Interviewer: The binder covers a mostly helical surface of a bacterial anti-sigma factor antagonist, where greasy side chains lie among polar and charged ones.

The target sequence is: MNLTTEQHEDVAVVRVHEARMVYPILSDFATIVTGLVQQGQRKVLIDLTPVTYLDSATIGCLMDLYRQISGAGGEVKLSGVQKRVETMLTMTGTQNFIEVHPDADSALASFGA

The starting minibinder is: SLREMLKFTKKKEKKSEKKFKKKLKKVGKKSKEEYEEILEEEKEFKKLFKDLIKQYKEQIKNQ

Computed backbone of the complex, before any changes:
Amino acid sequence: MNLTTEQHEDVAVVRVHEARMVYPILSDFATIVTGLVQQGQRKVLIDLTPVTYLDSATIGCLMDLYRQISGAGGEVKLSGVQKRVETMLTMTGTQNFIEVHPDADSALASFGA
Amino acid sequence: SLREMLKFTKKKEKKSEKKFKKKLKKVGKKSKEEYEEILEEEKEFKKLFKDLIKQYKEQIKNQ
């Protein structure tokens, strides 16, 4: 899976550079987010700007990250969610747990609170 | 918690079923192509919910 990681102040940012996030290519993403939890990161932004589709394994991975970070007193947020992905997150109720923002700048500003 | 996520996901699954029933009834006999597209979308969401619910149940079992 094509992805990049960066640190913006105390926020760990993961940018996904795939059109489809699906089980066959998900292992690198799962490894990265597991590593963020193990590093003790408390503020995590996942940028989904180019992503047009995600499957159940991907939603499960996002919810696992949410549970672990939130359980440690941190926050996980999403940015750049396109309409189909937004519909999937809304229909499954994922957005009730993970805050969604229109872009990375908006999400990053929200962590400052 | 995993149990809260499971309960909420099951609630959303029922809402999704009702939404697709309404869509299919509205399209009905108007467009075979549109009707078939809605059926395929419903099938995709049914699988999505089935897989998510299974994942949460397995995680609860393995706690």
């Amino acid at each position: 899976m094509n992805l990049t990681t960066e640190q913006h102040e105390d926020v760990a940012v993961v940018r996904v550079h795939e059109a489809r996030m699906v089980y066959p290519i998900l292992s690198d993403f799962a490894t990265i987010v597991t590593g963020l939890v193990q590093q003790g990161q408390r503020k995590v932004l996942i940028d989904l700007t180019p992503v047009t589709y995600l499957d159940s394994a991907t939603i499960g991975c996002l919810m696992d990250l949410y549970r672990q970070i939130s359980g440690a007193g941190g926050e996980v947020k999403l940015s750049g969610v396109q309409k189909r992905v937004e519909t999937m997150l809304t229909m499954t109720g994922t957005q009730n747990f993970i805050e969604v923002h229109p872009d990375a700048d908006s999400a990053l500003a929200s962590f400052g609170a | 918690s995993l149990r809260e996520m499971l309960k909420f996901t099951k609630k959303k699954e029922k809402k999704s079923e009702k939404k697709f029933k309404k869509k299919l009834k509205k399209v009905g006999k108007k467009s075979k192509e549109e009707y078939e597209e809605i059926l395929e979308e419903e099938k995709e969401f049914k699988k999505l919910f089935k897989d998510l619910i299974k994942q949460y149940k397995e995680q609860i079992k393995n706690q």

How do they meet?

Designer: Binder helix 1 runs past target R67, F97 and G93, while helix 2 covers target S56, I59, M88, M91 and T92. These structures are computed, and every verdict on binding comes from scoring their interfaces, not from measurement.

Interviewer: Mutations are in the binder, and each step is compared with the running best. What does K12F+Q55E do?

Designer: It scores far below the start. F12 keeps the lysine's contacts with target T92 and G93 and adds M91, but E55 loses the hydrogen bond to the target's S56 backbone. Glutamate cannot donate a hydrogen bond as glutamine can, which may matter, though either mutation could be responsible.

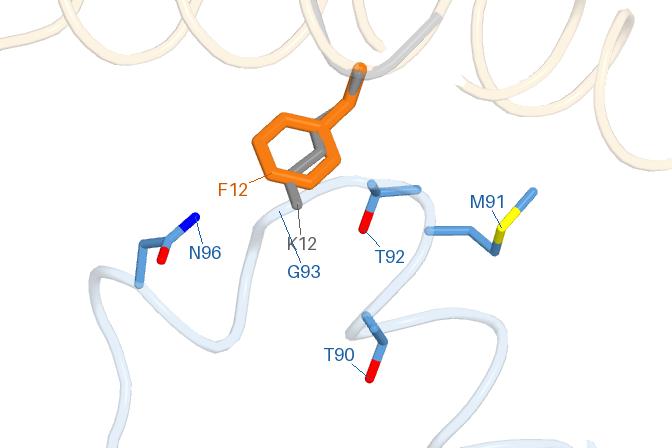
K12F near target M91, T92 and G93, with the old side chain gray, the new one orange and target residues blue. In every panel, a dashed line is a polar contact in that particular model; the text counts only contacts that most of the models share.

Interviewer: And F45M, in helix 2?

Designer: That is predicted to impair binding. The phenylalanine rests against target M88 and M91, whereas methionine reaches only M91. A broad ring probably covers this greasy patch better than a thin, flexible chain.

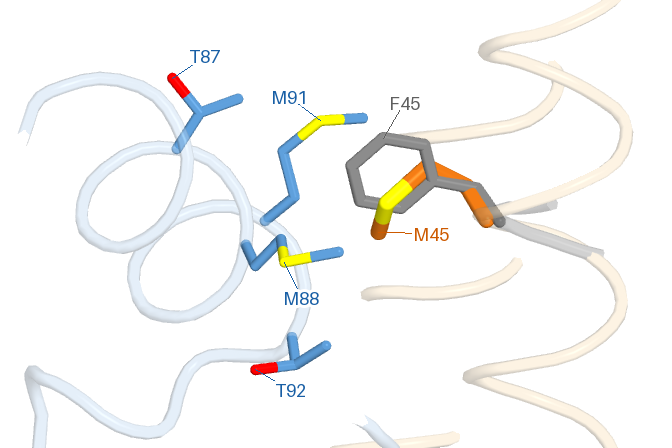
F45M with target T87, M88, M91 and T92.

Interviewer: What about E41F?

Designer: It scores below the start. Neither side chain touches the target steadily. Binder K19 loses contact with target M91, but the contacts offer no clear explanation.

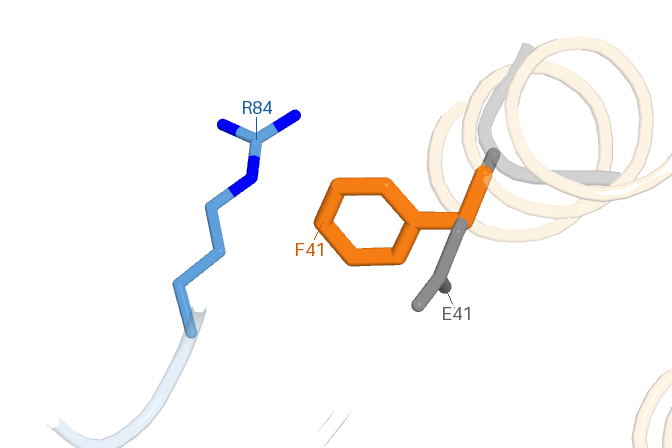
E41F with target R84.

Interviewer: How does L52N+Q55S fare?

Designer: Predicted binding is greatly impaired, and the binder has no reliable placement. L52 sits against target S56, I59 and T92, and Q55 bonds to the S56 backbone. Polar asparagine may suit that spot poorly, and serine may be too short for the bond; the pair leaves this unresolved.

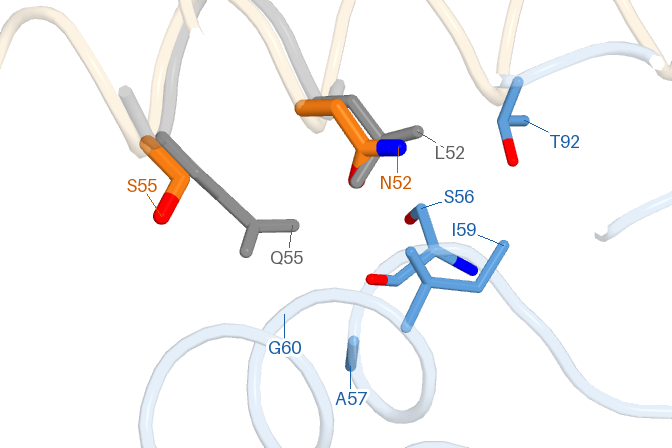
L52N+Q55S with target S56, I59 and T92.

Interviewer: And T9S+L52F?

Designer: This scores far below the start, with no dependable binding arrangement. Binder T9 only grazes target T92, so I suspect the ring at 52, which is hydrophobic but may not fit beside target I59. That remains an inference, since both change together.

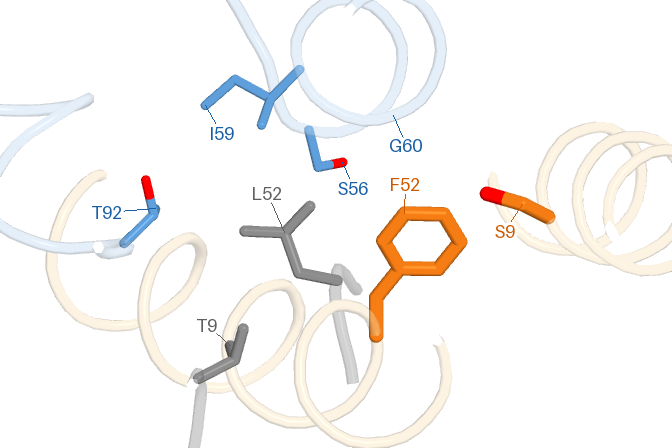
L52F+T9S with target S56, I59, G60 and T92.

Interviewer: What happens with K12E+E44Y?

Designer: The pair is predicted to impair binding sharply. E12 still meets target T92 and G93. Y44 gives up the salt bridge to target R84, instead touching Y53 and M88 and hydrogen bonding to the L54 backbone. Binder F49 also loses target M91. The new contacts may not repay the lost charge pair, though reversing the charge at 12 could also cost.

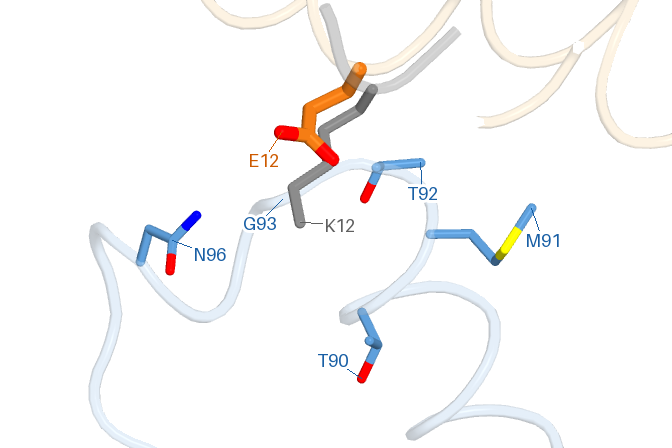
K12E near target M91, T92 and G93.

Interviewer: What does Q59K bring?

Designer: It scores about level with the start, which stays the running best. Glutamine hydrogen bonds to target D64 and R67; lysine forms a salt bridge with D64 alone. That looks like an even trade.

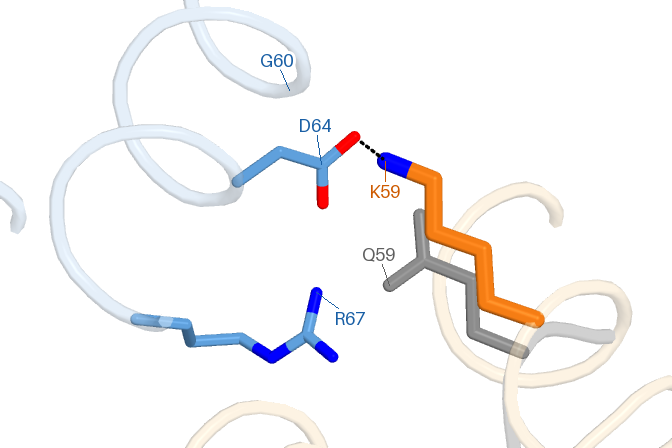
Q59K with target G60, D64 and R67.

Interviewer: And K19L+K46R?

Designer: Predicted binding is essentially unchanged, so neither is kept. Leucine touches target M91 as the lysine does, and position 46 stays positive, without a steady target contact.

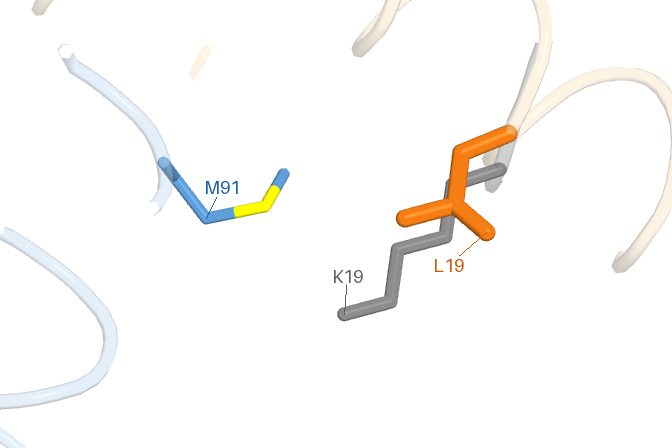
K19L beside target M91.

Interviewer: How about F8L, in helix 1?

Designer: It scores above the start and becomes the running best. Leucine meets the same target residues as phenylalanine: G93, N96 and F97. The smaller side chain may fit there more comfortably, but the contacts themselves don't explain the gain.

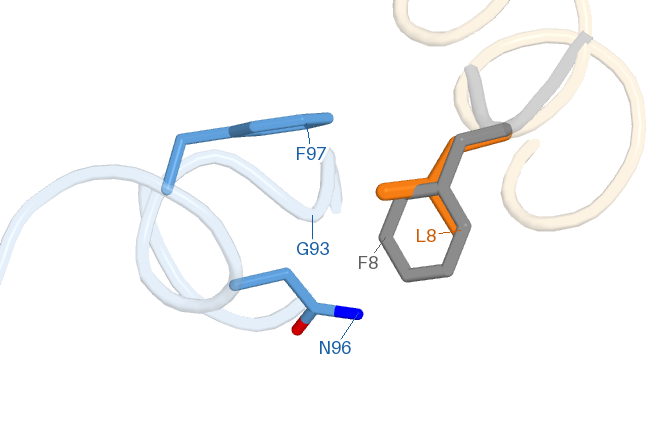
F8L with target G93, N96 and F97.

Interviewer: With L8 in place, what does E4V+D51G do?

Designer: It is predicted to improve binding, and both mutations join F8L in the running best. Binder E4 only brushes target F97, and valine makes no steady contact. G51 gives up the aspartate's hydrogen bond to target S56, while binder L48 gains contact with target D55. Removing a negative charge near that aspartate might help, but neither mutation can be credited alone.

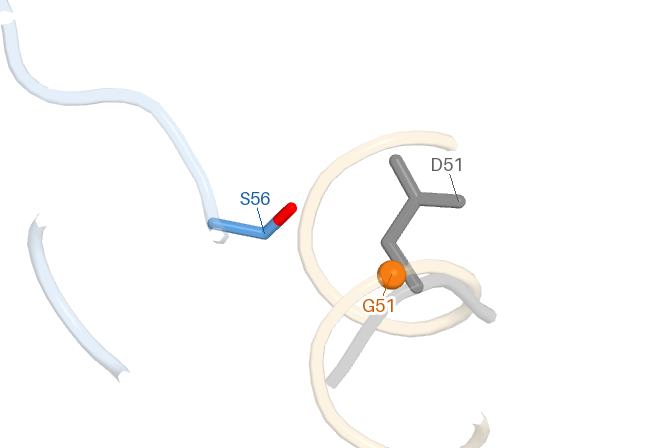
D51G beside target S56.

Interviewer: And E41F on this background?

Designer: It scores far below the running best, and the binder cannot be placed with confidence. E41 has no steady target contact to lose. Perhaps it supports the binder's own helices, but the contacts leave the cause open.

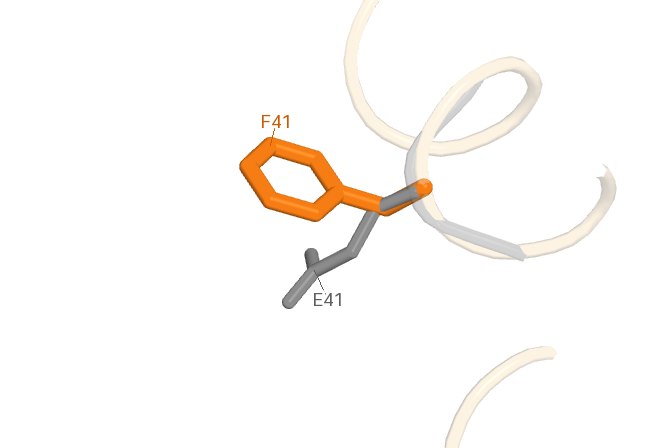
E41F laid onto the earlier design's pose, with no target residue close enough to draw.

Interviewer: What comes of F49Y+L52E?

Designer: Predicted binding is severely impaired, leaving the arrangement uncertain. F49 lies against target M91 and T92, and L52 against I59 and T92. The mutations bring a hydroxyl and a charge into this largely nonpolar contact, and burying either could be costly.

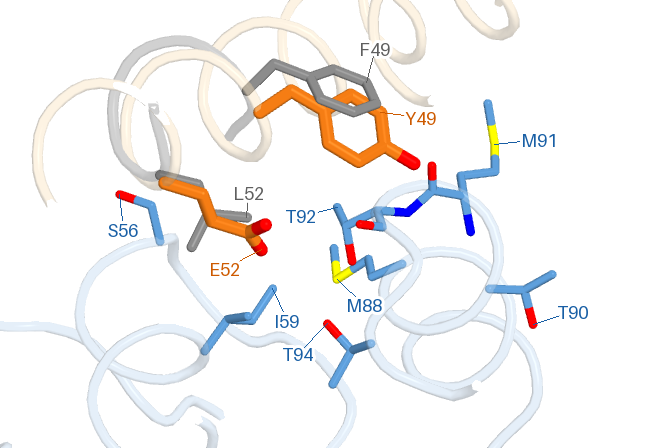
L52E+F49Y laid onto the earlier design's pose, with target I59, M91 and T92 among the residues drawn.

Interviewer: And the binder's Y56K?

Designer: That scores far below the running best, with no trustworthy placement. The tyrosine leans on target M63. A flexible, charged lysine is probably a poor substitute for a ring against methionine.

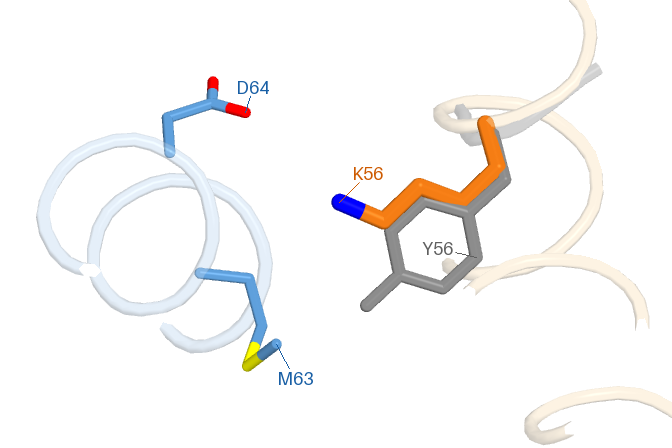
Y56K with target M63 and D64.

Interviewer: What about K54E?

Designer: It scores on a par with the running best and is not kept. Neither side chain engages the target steadily, which may be why the charge reversal is tolerated.

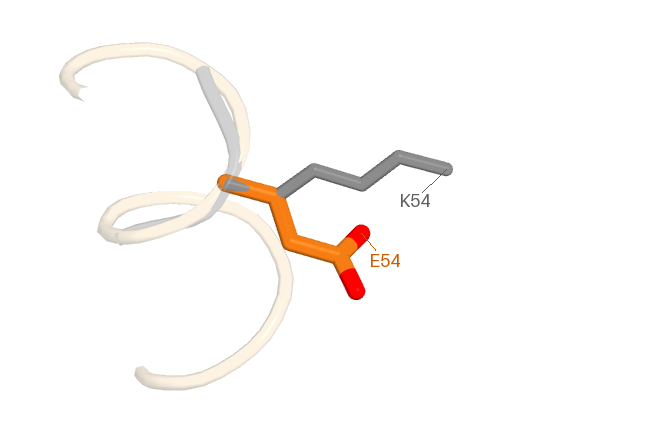
K54E, with no target residue close enough to draw.

Interviewer: And E44K?

Designer: It is predicted to impair binding heavily, and no reliable complex emerges. Lysine replaces the salt bridge partner of target R84 with a like charge. Together with the variant carrying Y44, this suggests the position needs its negative charge.

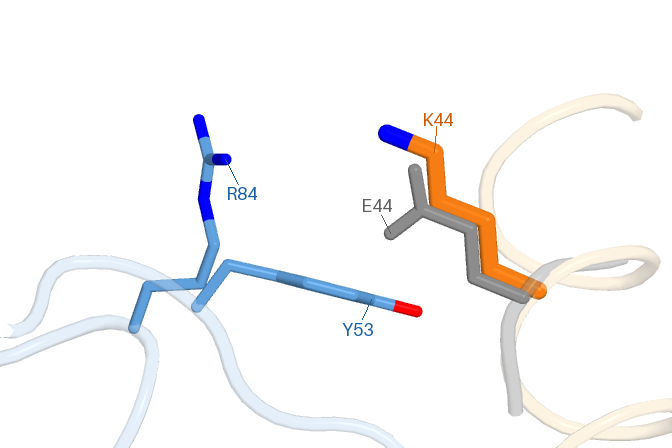
E44K with target Y53 and R84.

Interviewer: How does M5L+L48M compare?

Designer: The two designs score about the same, so the running best stands. L5 keeps target M63 and F97 but loses Y66 and R67, and binder L8 loses target G93 and N96. M48 retains target D55, S56 and M88 and adds I59. Gains and losses may cancel.

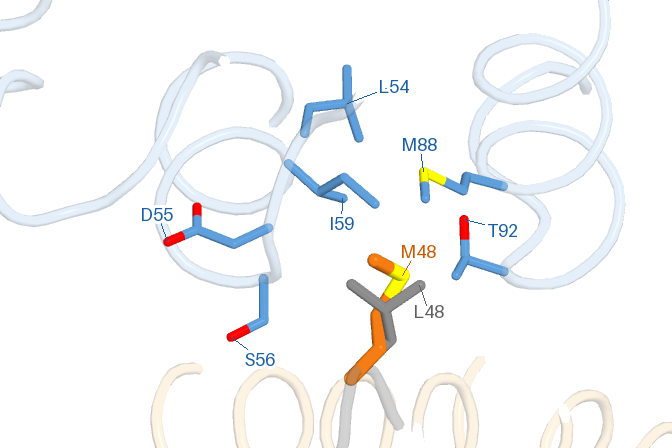
L48M with target D55, S56, I59 and M88.

Interviewer: What does L52H do?

Designer: It scores far below the running best, and the binder's position becomes uncertain. This lone mutation replaces the leucine against target I59 and T92 with a polar ring. Since variants carrying asparagine, phenylalanine or glutamate here also fare badly, both shape and greasiness probably matter.

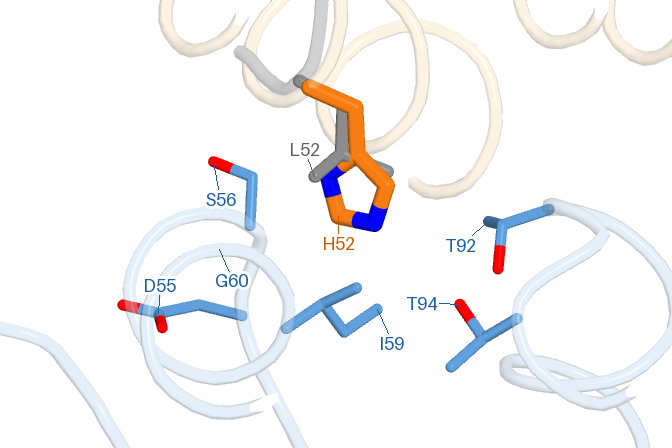
L52H laid onto the earlier design's pose, with target S56, I59 and T92 among the residues drawn.

Interviewer: Which design is best overall?

Designer: The one carrying E4V+F8L+D51G, which scores far above the start and has a confidently predicted interface.

Its sequence is: SLRVMLKLTKKKEKKSEKKFKKKLKKVGKKSKEEYEEILEEEKEFKKLFKGLIKQYKEQIKNQ

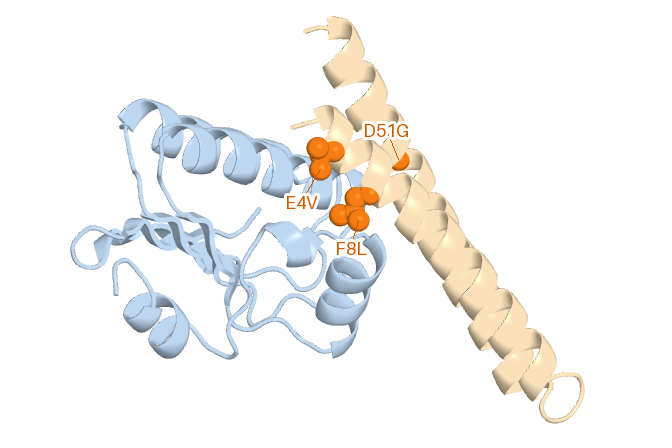
The final complex, target pale blue and binder pale orange, with side chains that differ from the start as orange spheres.

Interviewer: So what does this target want from a binder?

Designer: The predictions favor a hydrophobic core with polar contacts around it. On binder helix 2, that means phenylalanine at 45 over target M88 and M91, leucine at 52 against target I59 and T92, and tyrosine at 56 on target M63. Binder F49 and L48 complete this face. On helix 1, leucine at 8 is favored over phenylalanine beside target F97, with binder M5 and K12 making contacts on either side.

Around that core, they favor glutamate at binder 44 facing target R84, and either glutamine or lysine at 59 facing target D64. Binder Q55 retains its bond to the target backbone, though it is never changed alone, and V4 and G51 are favored as a pair. The changes to avoid are polar or bulky replacements at 52, lysine at 44 or 56, a slimmer side chain at 45, and phenylalanine at 41, even though that position makes no steady contact with the target.